Q: How can a small helical binder grip a mostly helical patch where aromatic and aliphatic side chains lie among charged ones? The target is a GTP 3',8-cyclase from Planctomycetota, possibly just one domain.

Target: MVELTPRAADAPRPSGPTGELIDGCGRRIDHLRLSVTSRCDLRCCYCLPRGGHTRPRDPLLTDRQRVEFVAFLHERYGLSKVRITGGEPLVYRNTVALVSALKRTVPKVELAMTTNARLLYHHGFDLLRAGLDRVNVSLDSLDPVRYRRLTGGVLEPVLEGIRSALFLGFPPPRINTVVLRDLNDKEIVSLAEWALEQGLEIRFLEVMPIGPAAEHNRRHFVPAADIRSRLEERFDLTPLPREHGETASRFRARSRRTGRSGVVGVIAPVTEPFCGQCRRIRLTAEGRLYPCLLDSRFADMRDAWKGGRFDPAVAADLLERAVAGKAPQGGRQFVTMSTLGG

Starting binder: DDDDDDDRREIERLIDELESAFFRHYGRNPGRRGKSEEELERQFRELKSLLDDDKYQEFFRHAFLMMDEYVDPEDQDEIERILRKIFKLLMRRR

In silico complex, binder last:
């Protein structure tokens, strides 16, 4: 846990003609992962160790501070997308109000959410009306027993949340599945078949060696090549063009069993890293800015508020120094996924 | 069964309430954005048809467009409450 305090001459300021935020490797940064809480209503084996969540030691940012920071990023650097995360963002009681405030303040910024969807039935209508643009849903198994074993939770509310999002007219949720050797890796094909039947894009992720679960995750690791091989057992896969900054390798998939077609993806941060094209920074619920998911270095953005008043010059200095030191690959020290947001 | 009939009657009541709310808000500023009462009537008939045909995604999409077009933002809470009740009842029947 190392706070970033670069020397004054170590990091050049952004020099783009539009005030773009450019890191030390020349990568443009215009996406934010915004964690609103470290709390989660699940205990996923790959995220938290047995025994519960860690308590944050620092005060949480207020929603006003979050809105001020996002507005600052948009006005100064052309921030184009915010992904609301957390542990689980829907356990944060003010999430709907925060989405509304963000959409009012920065209406041109795309607002997405990554959620386990267990509370999406209860909040989906209000999230849509508040201006949430898109939902990604974490779903690691369609077997109720395996789902409970992997997450500690109950599957049916997740499925209800997905159905309600479709019912209300959200763009079809994208499904994210973390693949774990000997736990759910035999389910890859059936999950993909289900997603095609439902008209949903599904993405399969390599589990990352981060946080307190790093040893567990190394033991249960399945490389992207093996994920693709499992998919090829059932599907004809045709590569799709990769959009700029996209983390997934996407394919048009046609099931040889059913004839159904759709999109599947593989996200391979371990075996096929994409940090060289990364457009993202992460802000924790406590105000720690991380330039990279796999890097323990951070800037404490709370220093940009003095007496409750936001200072954009201080924010710019902290932010630009933090991104100038962004590694092409991640570091070795990690925080939990509940802290960084998924 | 009796729960399905109760839900159906409640949805019908909420649709009537929704129609009344749309026309009340239209009546506070008639001709707003060049929209006529006849156009609102036609759009509401289409909205009801979507629901009768179980086209729920199109129903909510159409209702939200009508709300943004015919109802001032400060007055949308009433219509949103009615639509939320309809949504909850429709999801319960699934």
């Amino acid at each position: 846990m190392v706070e970033l305090t670069p020397r004054a001459a170590d990091a050049p300021r952004p020099s783009g003609p539009t005030g773009e935020l450019i890191d030390g490797c020349g990568r443009r940064i215009d996406h934010l992962r915004l964690s609103v809480t470290s709390r989660c209503d699940l205990r996923c084996c790959y995220c938290l160790p047995r025994g519960g969540h860690t308590r944050p030691r620092d005060p949480l940012l207020t929603d006003r501070q979050r809105v001020e920071f996002v507005a600052f990023l948009h006005e100064r650097y052309g921030l184009s997308k915010v992904r609301i995360t957390g542990g689980e963002p829907l356990v944060y009681r003010n999430t709907v109000a925060l989405v509304s405030a963000l959409k009012r303040t920065v209406p041109k910024v795309e607002l997405a959410m990554t959620t386990n969807a267990r509370l999406l039935y209860h909040h989906g209508f209000d999230l849509l009306r508040a201006g949430l643009d898109r939902v990604n849903v974490s779903l690691d198994s369609l077997d109720p027993v395996r789902y409970r074993r992997l997450t500690g939770g109950v599957l049916e509310p997740v499925l209800e949340g997905i159905r309600s999002a479709l019912f209300l007219g959200f763009p079809p949720p994208r499904i994210n599945t973390v693949v774990l050797r000997d736990l759910n890796d035999k389910e890859i094909v059936s999950l993909a078949e289900w997603a095609l039947e439902q008209g949903l894009e599904i993405r399969f992720l390599e589990v990352m060696p981060i946080g307190p679960a790093a040893e567990h995750n190394r033991r249960h690791f399945v490389p992207a090549a093996d994920i693709r091989s499992r998919l090829e057992e059932r599907f004809d896969l045709t590569p799709l063009p990769r959009e700029h900054g996209e983390t997934a390798s996407r394919f048009r998939a046609r099931s040889r069993r059913t004839g159904r077609s759709g999109v599947v993806g593989v996200i391979a941060p371990v075996t096929e890293p994409f940090c060289g094209q990364c457009r993202r920074i992460r802000l924790t619920a406590e105000g720690r800015l991380y330039p990279c998911l796999l890097d323990s270095r951070f800037a404490d953005m709370r220093d940009a508020w003095k007496g409750g008043r936001f200072d954009p010059a201080v924010a710019a200095d902290l932010l630009e120094r933090a991104v100038a030191g962004k590694a092409p690959q991640g570091g070795r020290q990690f925080v939990t996924m509940s802290t960084l947001g998924g | 069964d009796d729960d399905d009939d109760d839900d159906r009657r409640e949805i019908e009541r909420l649709i009537d309430e929704l129609e009344s709310a749309f026309f009340r808000h239209y009546g506070r500023n008639p001709g707003r954005r060049g929209k006529s009462e006849e156009e609102l009537e036609r759009q509401f008939r289409e909205l009801k048809s979507l629901l009768d045909d179980d086209k729920y995604q199109e129903f909510f999409r159409h209702a939200f467009l009508m709300m943004d077009e015919y109802v001032d933002p400060e007055d949308q809470d009433e219509i949103e409450r009615i639509l939320r009740k309809i949504f909850k009842l429709l999801m319960r029947r699934r």

A: It must cover greasy surface while accommodating the charges. All structures and outcomes here are computed, not measured. The binder has 94 residues, so any residue numbered above 100 is the target's. Each design is compared with its parent, the best so far.

Q: Met67 and Glu80 lie against Arg129, Glu80 forming a salt bridge, while Lys88 grazes Tyr121. Do Met67Arg, Glu80Asp and Lys88Glu make the binder less effective?

A: Yes, predicted binding weakens, so the parent stays. Asp80 touches Phe125 and Arg129 without the bridge, which Asp77 takes up, and Phe64 loses Arg129. Arg67 may be unwelcome near another arginine, but no replacement is isolated.

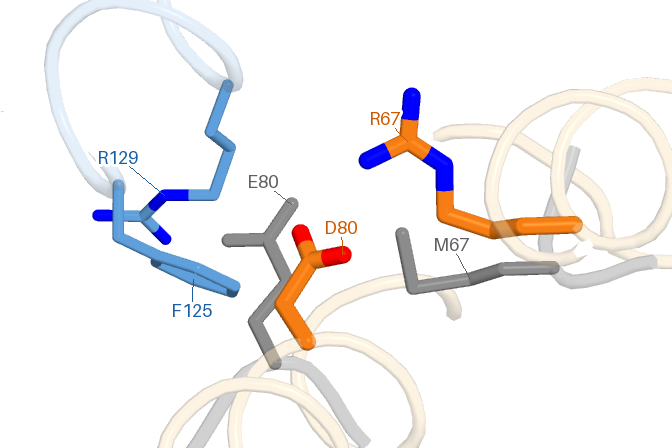
Glu80Asp and Met67Arg near Phe125 and Arg129, with old side chains gray, new ones orange and target residues blue. Dashes in these pictures mark polar contacts in a single prediction; the text goes by what most predictions agree on, which may be fewer bonds.

Q: Pro73 has no steady contact, and Met91 rests on Tyr121, Ser164 and Phe167. With Pro73Glu and Met91Phe, would binding strengthen?

A: Yes, in the prediction, and both carry forward. Phe91 keeps those contacts and adds Glu160 and Arg163, while Glu73 only brushes Arg104. The broad ring is the likelier contributor, though it is not tested alone.

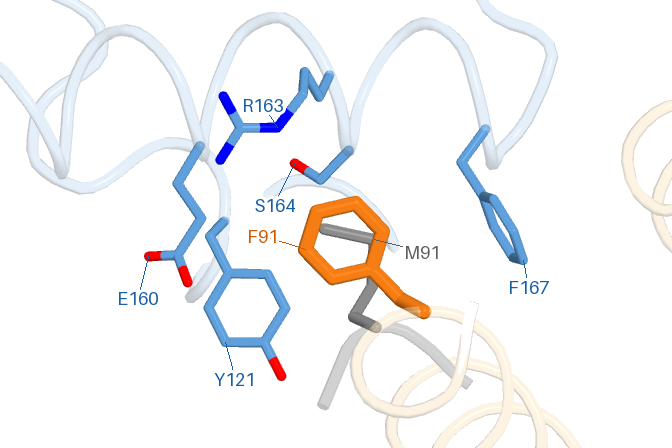
Met91Phe with Tyr121, Glu160, Arg163, Ser164 and Phe167.

Q: Arg94 has no steady contact in this parent. Assume Arg94Lys is introduced. Is binding predicted to drop?

A: No, it stays about level, and Arg94 is retained. Lys94 reaches Phe167, but this contact at the chain's end apparently adds little.

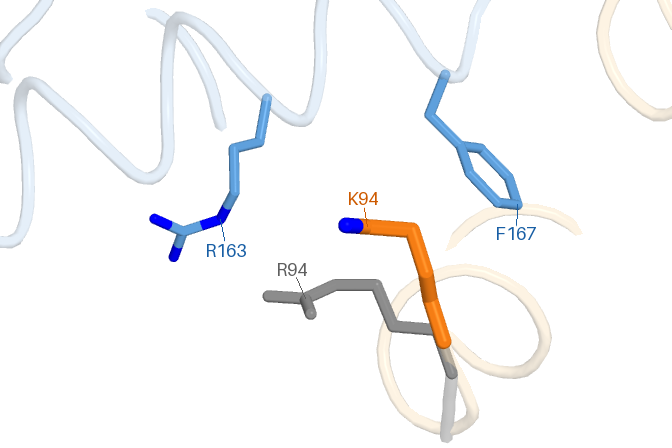
Arg94Lys beside Arg163 and Phe167.

Q: Leu83 sits against Phe125, and Phe91 spans the patch around Ser164. Does the Leu83Trp, Phe91Pro variant bind more tightly or more loosely?

A: More loosely, as modelled, and it is dropped. The binder docks differently, with Trp83 on Phe167 and Pro91 barely reaching Arg129. Proline removes the ring and may distort the helix, while tryptophan may crowd the interface.

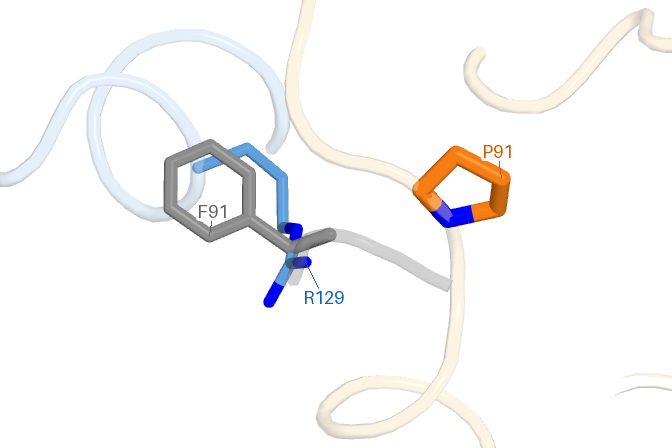
Phe91Pro and Arg129, with the old binder laid onto the new pose.

Q: Arg84 leans on Phe125 and forms a salt bridge with Asp126. Does Arg84Ala make the binder less effective?

A: Yes, predicted binding falls, so Arg84 stays. Alanine still touches Phe125 but cannot pair with Asp126, suggesting that the salt bridge matters.

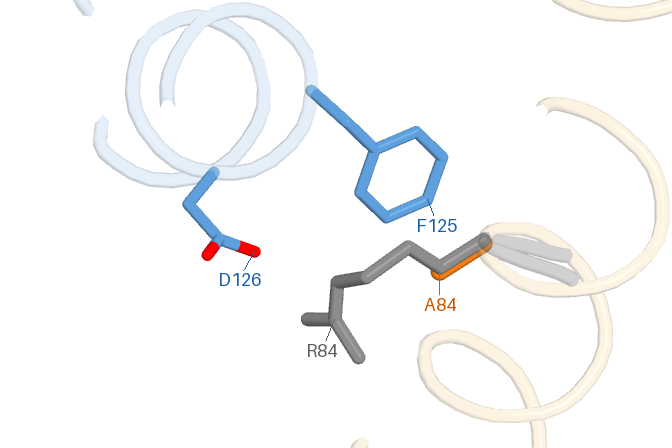
Arg84Ala beside Phe125 and Asp126.

Q: Phe60 nestles against Phe125 and Phe167. With Phe60Arg, would binding strengthen?

A: No, it is predicted to weaken greatly, and Phe60 stays. Arg60 touches Leu168 and hydrogen-bonds to its backbone, but leaves both rings. Gln57 loses Gly169, Gln76 loses Arg129, and Phe87 loses Tyr121. A charge probably suits this greasy spot poorly.

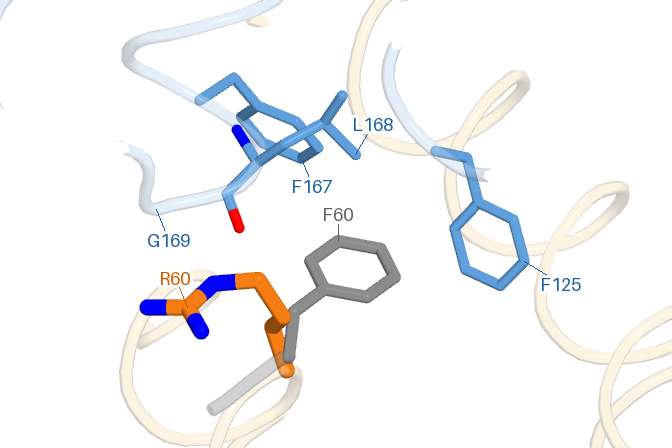
Phe60Arg among Phe125, Phe167, Leu168 and Gly169.

Q: Glu80 still touches Arg129 and pairs with its charge. Assume Glu80Ala is introduced. Is binding predicted to drop?

A: No, it is predicted to rise, giving a new parent. Ala80 keeps touching Arg129, although both its own salt bridge and that of Asp68 disappear. Perhaps burying an acid here costs more than the pairing repays.

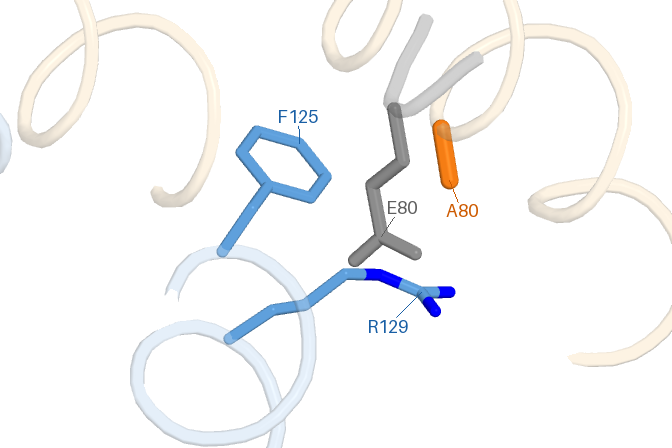
Glu80Ala beside Phe125 and Arg129.

Q: Glu69 makes no lasting contact with the target. Does the Glu69Asn variant bind more tightly or more loosely?

A: More loosely, by prediction, so Glu69 remains. Asn69 makes no steady contact either, leaving the result unexplained by the interface. Asparagine's poorer fit in helices is one possibility.

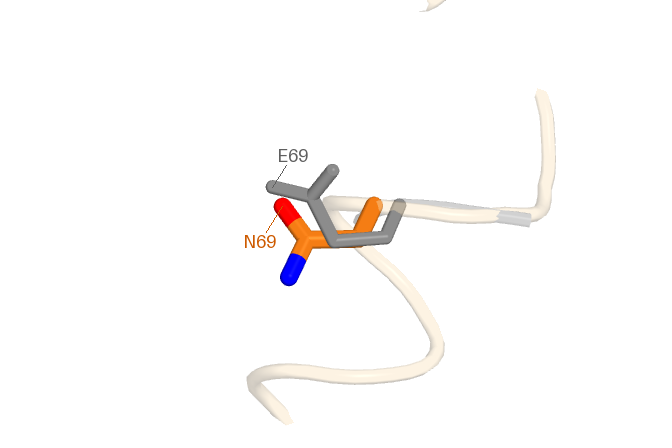
Glu69Asn, with no target residue close enough to draw.

Q: Gln57 touches Gly169 and hydrogen-bonds to the Leu166 backbone. Phe64 covers Phe125, Leu128 and Arg129, and Phe91 holds its patch. Do Gln57Asp, Phe64Ile and Phe91Leu make the binder less effective?

A: Yes, in the prediction, and the parent stands. Asp57 loses the hydrogen bond, Ile64 keeps the same partners, and Leu91 misses Glu160. Phe87 also slips off Phe125. Smaller side chains may cover the site less well, but their effects cannot be separated.

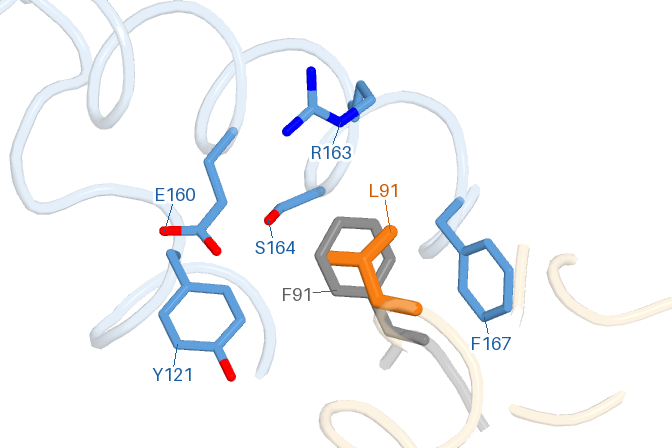
Phe91Leu with Tyr121, Glu160, Arg163, Ser164 and Phe167.

Q: Gln57 has those same contacts, Lys88 skims Tyr121, and Arg92 skims Tyr121 and Glu160. With Gln57Met, Lys88Trp and Arg92Ile, would binding strengthen?

A: No, predicted binding is far weaker, and all three are discarded. The binder finds no reliable placement, so no contacts explain the result. Each replacement makes a polar position greasy, which may be unfavorable at the rim.

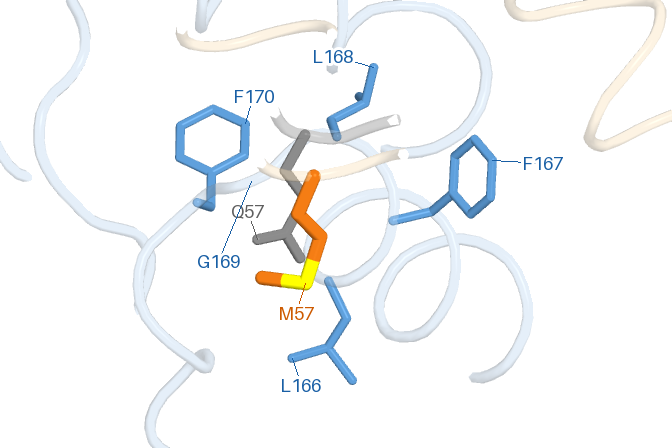
Gln57Met near Leu166, Phe167, Leu168, Gly169 and Phe170.

Q: Lys88 only just reaches Tyr121. Assume Lys88Leu is introduced alone. Is binding predicted to drop?

A: Yes, sharply, so lysine stays. Leu88 settles against Tyr121, Phe60 touches Phe167, and Asp77 pairs with Arg129 as Gln76 lets go. These shifts hardly explain so large a loss. Lysine's charge may matter, which also fits the designs with glutamate and tryptophan here.

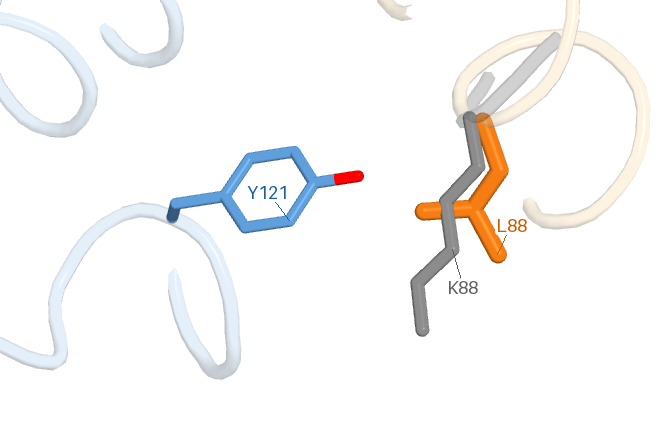
Lys88Leu beside Tyr121.

Q: Arg42 has no steady contact, Tyr56 rests on Phe167, and Gln57 meets Leu166 and Gly169. Does the Arg42Glu, Tyr56His, Gln57Ala variant bind more tightly or more loosely?

A: More tightly, as modelled, and all three carry forward. Glu42 makes no steady contact, His56 keeps Phe167, and Ala57 forms a backbone-to-backbone hydrogen bond with Phe167. Phe60 gains Phe167, Arg61 bonds to the Gly169 backbone, and Asp77 replaces Gln76 at Arg129. Smaller side chains may let this helix approach more closely, though the credit cannot be divided.

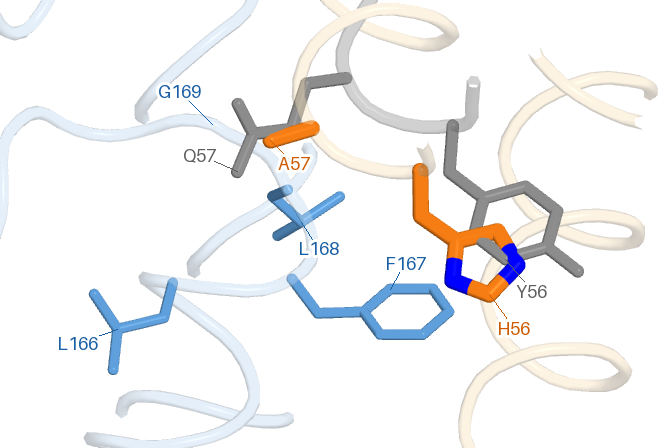
Gln57Ala and Tyr56His beside Leu166, Phe167, Leu168 and Gly169.

Q: Ala57 has that backbone bond, Phe87 contacts Tyr121, Phe125, Ser164, Phe167 and Leu168, and Arg94 lies near the like-charged Arg163. Do Ala57Pro, Phe87Tyr and Arg94Gln make the binder less effective?

A: No, it is predicted to be about equally effective, and the parent is kept. Pro57 and Gln94 rest on Phe167, while Tyr87 keeps every partner except Ser164. Relief of repulsion might offset the lost backbone bond.

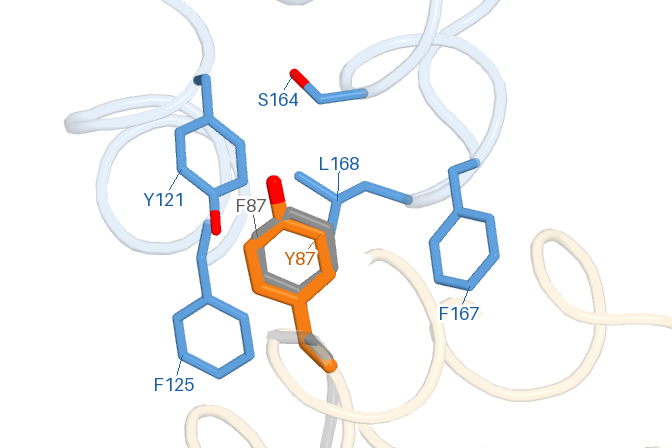
Phe87Tyr among Tyr121, Phe125, Ser164, Phe167 and Leu168.

Q: Glu46, in the binder's second helix, has no steady contact. With Glu46Arg, would binding strengthen?

A: No, predicted binding is about the same, so Glu46 stays. Arg46 also stays clear of the target, which probably makes the charge reversal unimportant.

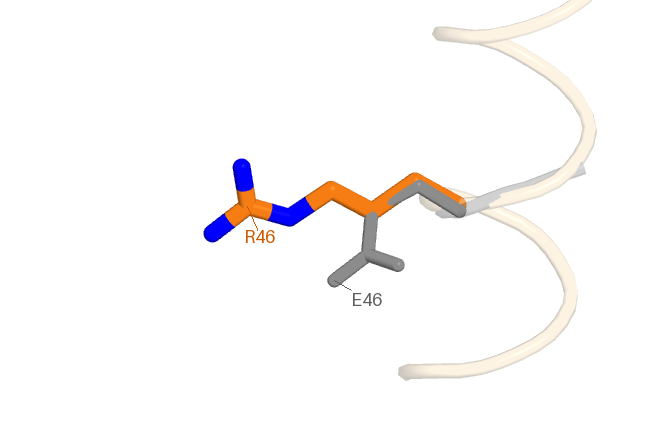
Glu46Arg, with no target residue near enough to show.

Q: Met67 grazes Arg129, and Ala80 rests on it. Arg84, also near Arg129, touches Phe125 and pairs with Asp126. Assume Met67Leu, Ala80Ile and Arg84Met are introduced. Is binding predicted to drop?

A: Yes, steeply, and none is kept. Leu67 loses contact, Ile80 stays on Arg129, and Met84 keeps Phe125 without the salt bridge. Gln76 replaces Asp77 at Arg129, and Phe87 loses Ser164. The missing bridge probably contributes, as with Arg84Ala, and isoleucine's branching near the backbone may also fit poorly.

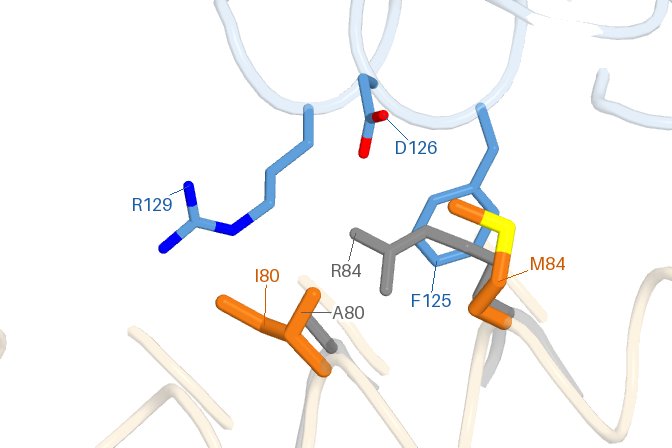
Arg84Met and Ala80Ile near Phe125, Asp126 and Arg129.

Q: Ala80 touches only Arg129. Does the Ala80Leu variant bind more tightly or more loosely?

A: More tightly, by prediction, and it is kept. Leu80 reaches both Phe125 and Arg129. Asp68 and Gln76 take over from Asp77 at Arg129, while Ala57 and Phe60 lose their contacts with Phe167. Leucine plausibly fills the space between the aromatic ring and the arginine's hydrocarbon stem.

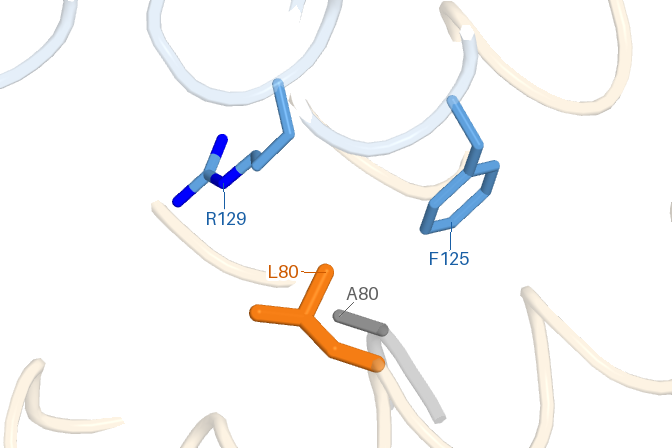
Ala80Leu beside Phe125 and Arg129.

Q: Which design is best overall?

A: This last one, carrying Arg42Glu, Tyr56His, Gln57Ala, Pro73Glu, Glu80Leu and Met91Phe. It is predicted to bind far better than the start, with a confidently modelled interface.

Final binder: DDDDDDDRREIERLIDELESAFFRHYGRNPGRRGKSEEELEEQFRELKSLLDDDKHAEFFRHAFLMMDEYVDEEDQDEILRILRKIFKLLFRRR

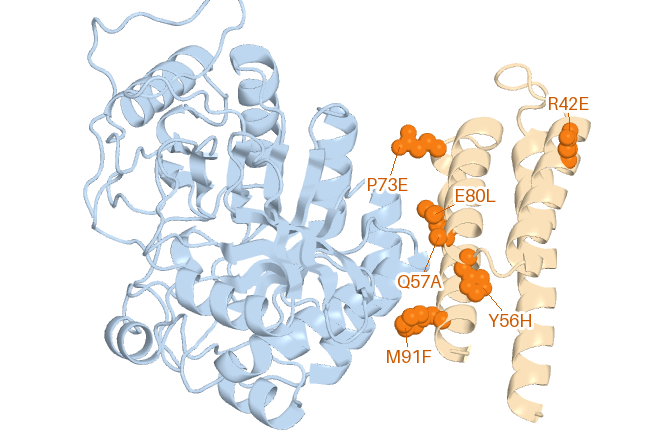
The whole final complex, with the target pale blue, the binder pale orange and side chains that differ from the start as orange spheres.

Q: What does this target want from a binder?

A: The predictions favor a hydrophobic face built from the binder's third and fourth helices. Phe60, Phe64, Leu80, Leu83 and Phe87 gather around the target's Phe125, while His56, Phe87, Leu90 and Phe91 cover its Phe167. Large rings appear to suit positions 60, 64, 87 and 91, though only 60 is tested alone. At 80, leucine is preferred to alanine, and alanine to glutamate.

Around that face, they favor Arg84 pairing with the target's Asp126, and Asp68 and Gln76 meeting its Arg129. They argue against arginine at 60, losing the positive charge at 84 or 88, asparagine at 69 and, less certainly, proline at 91.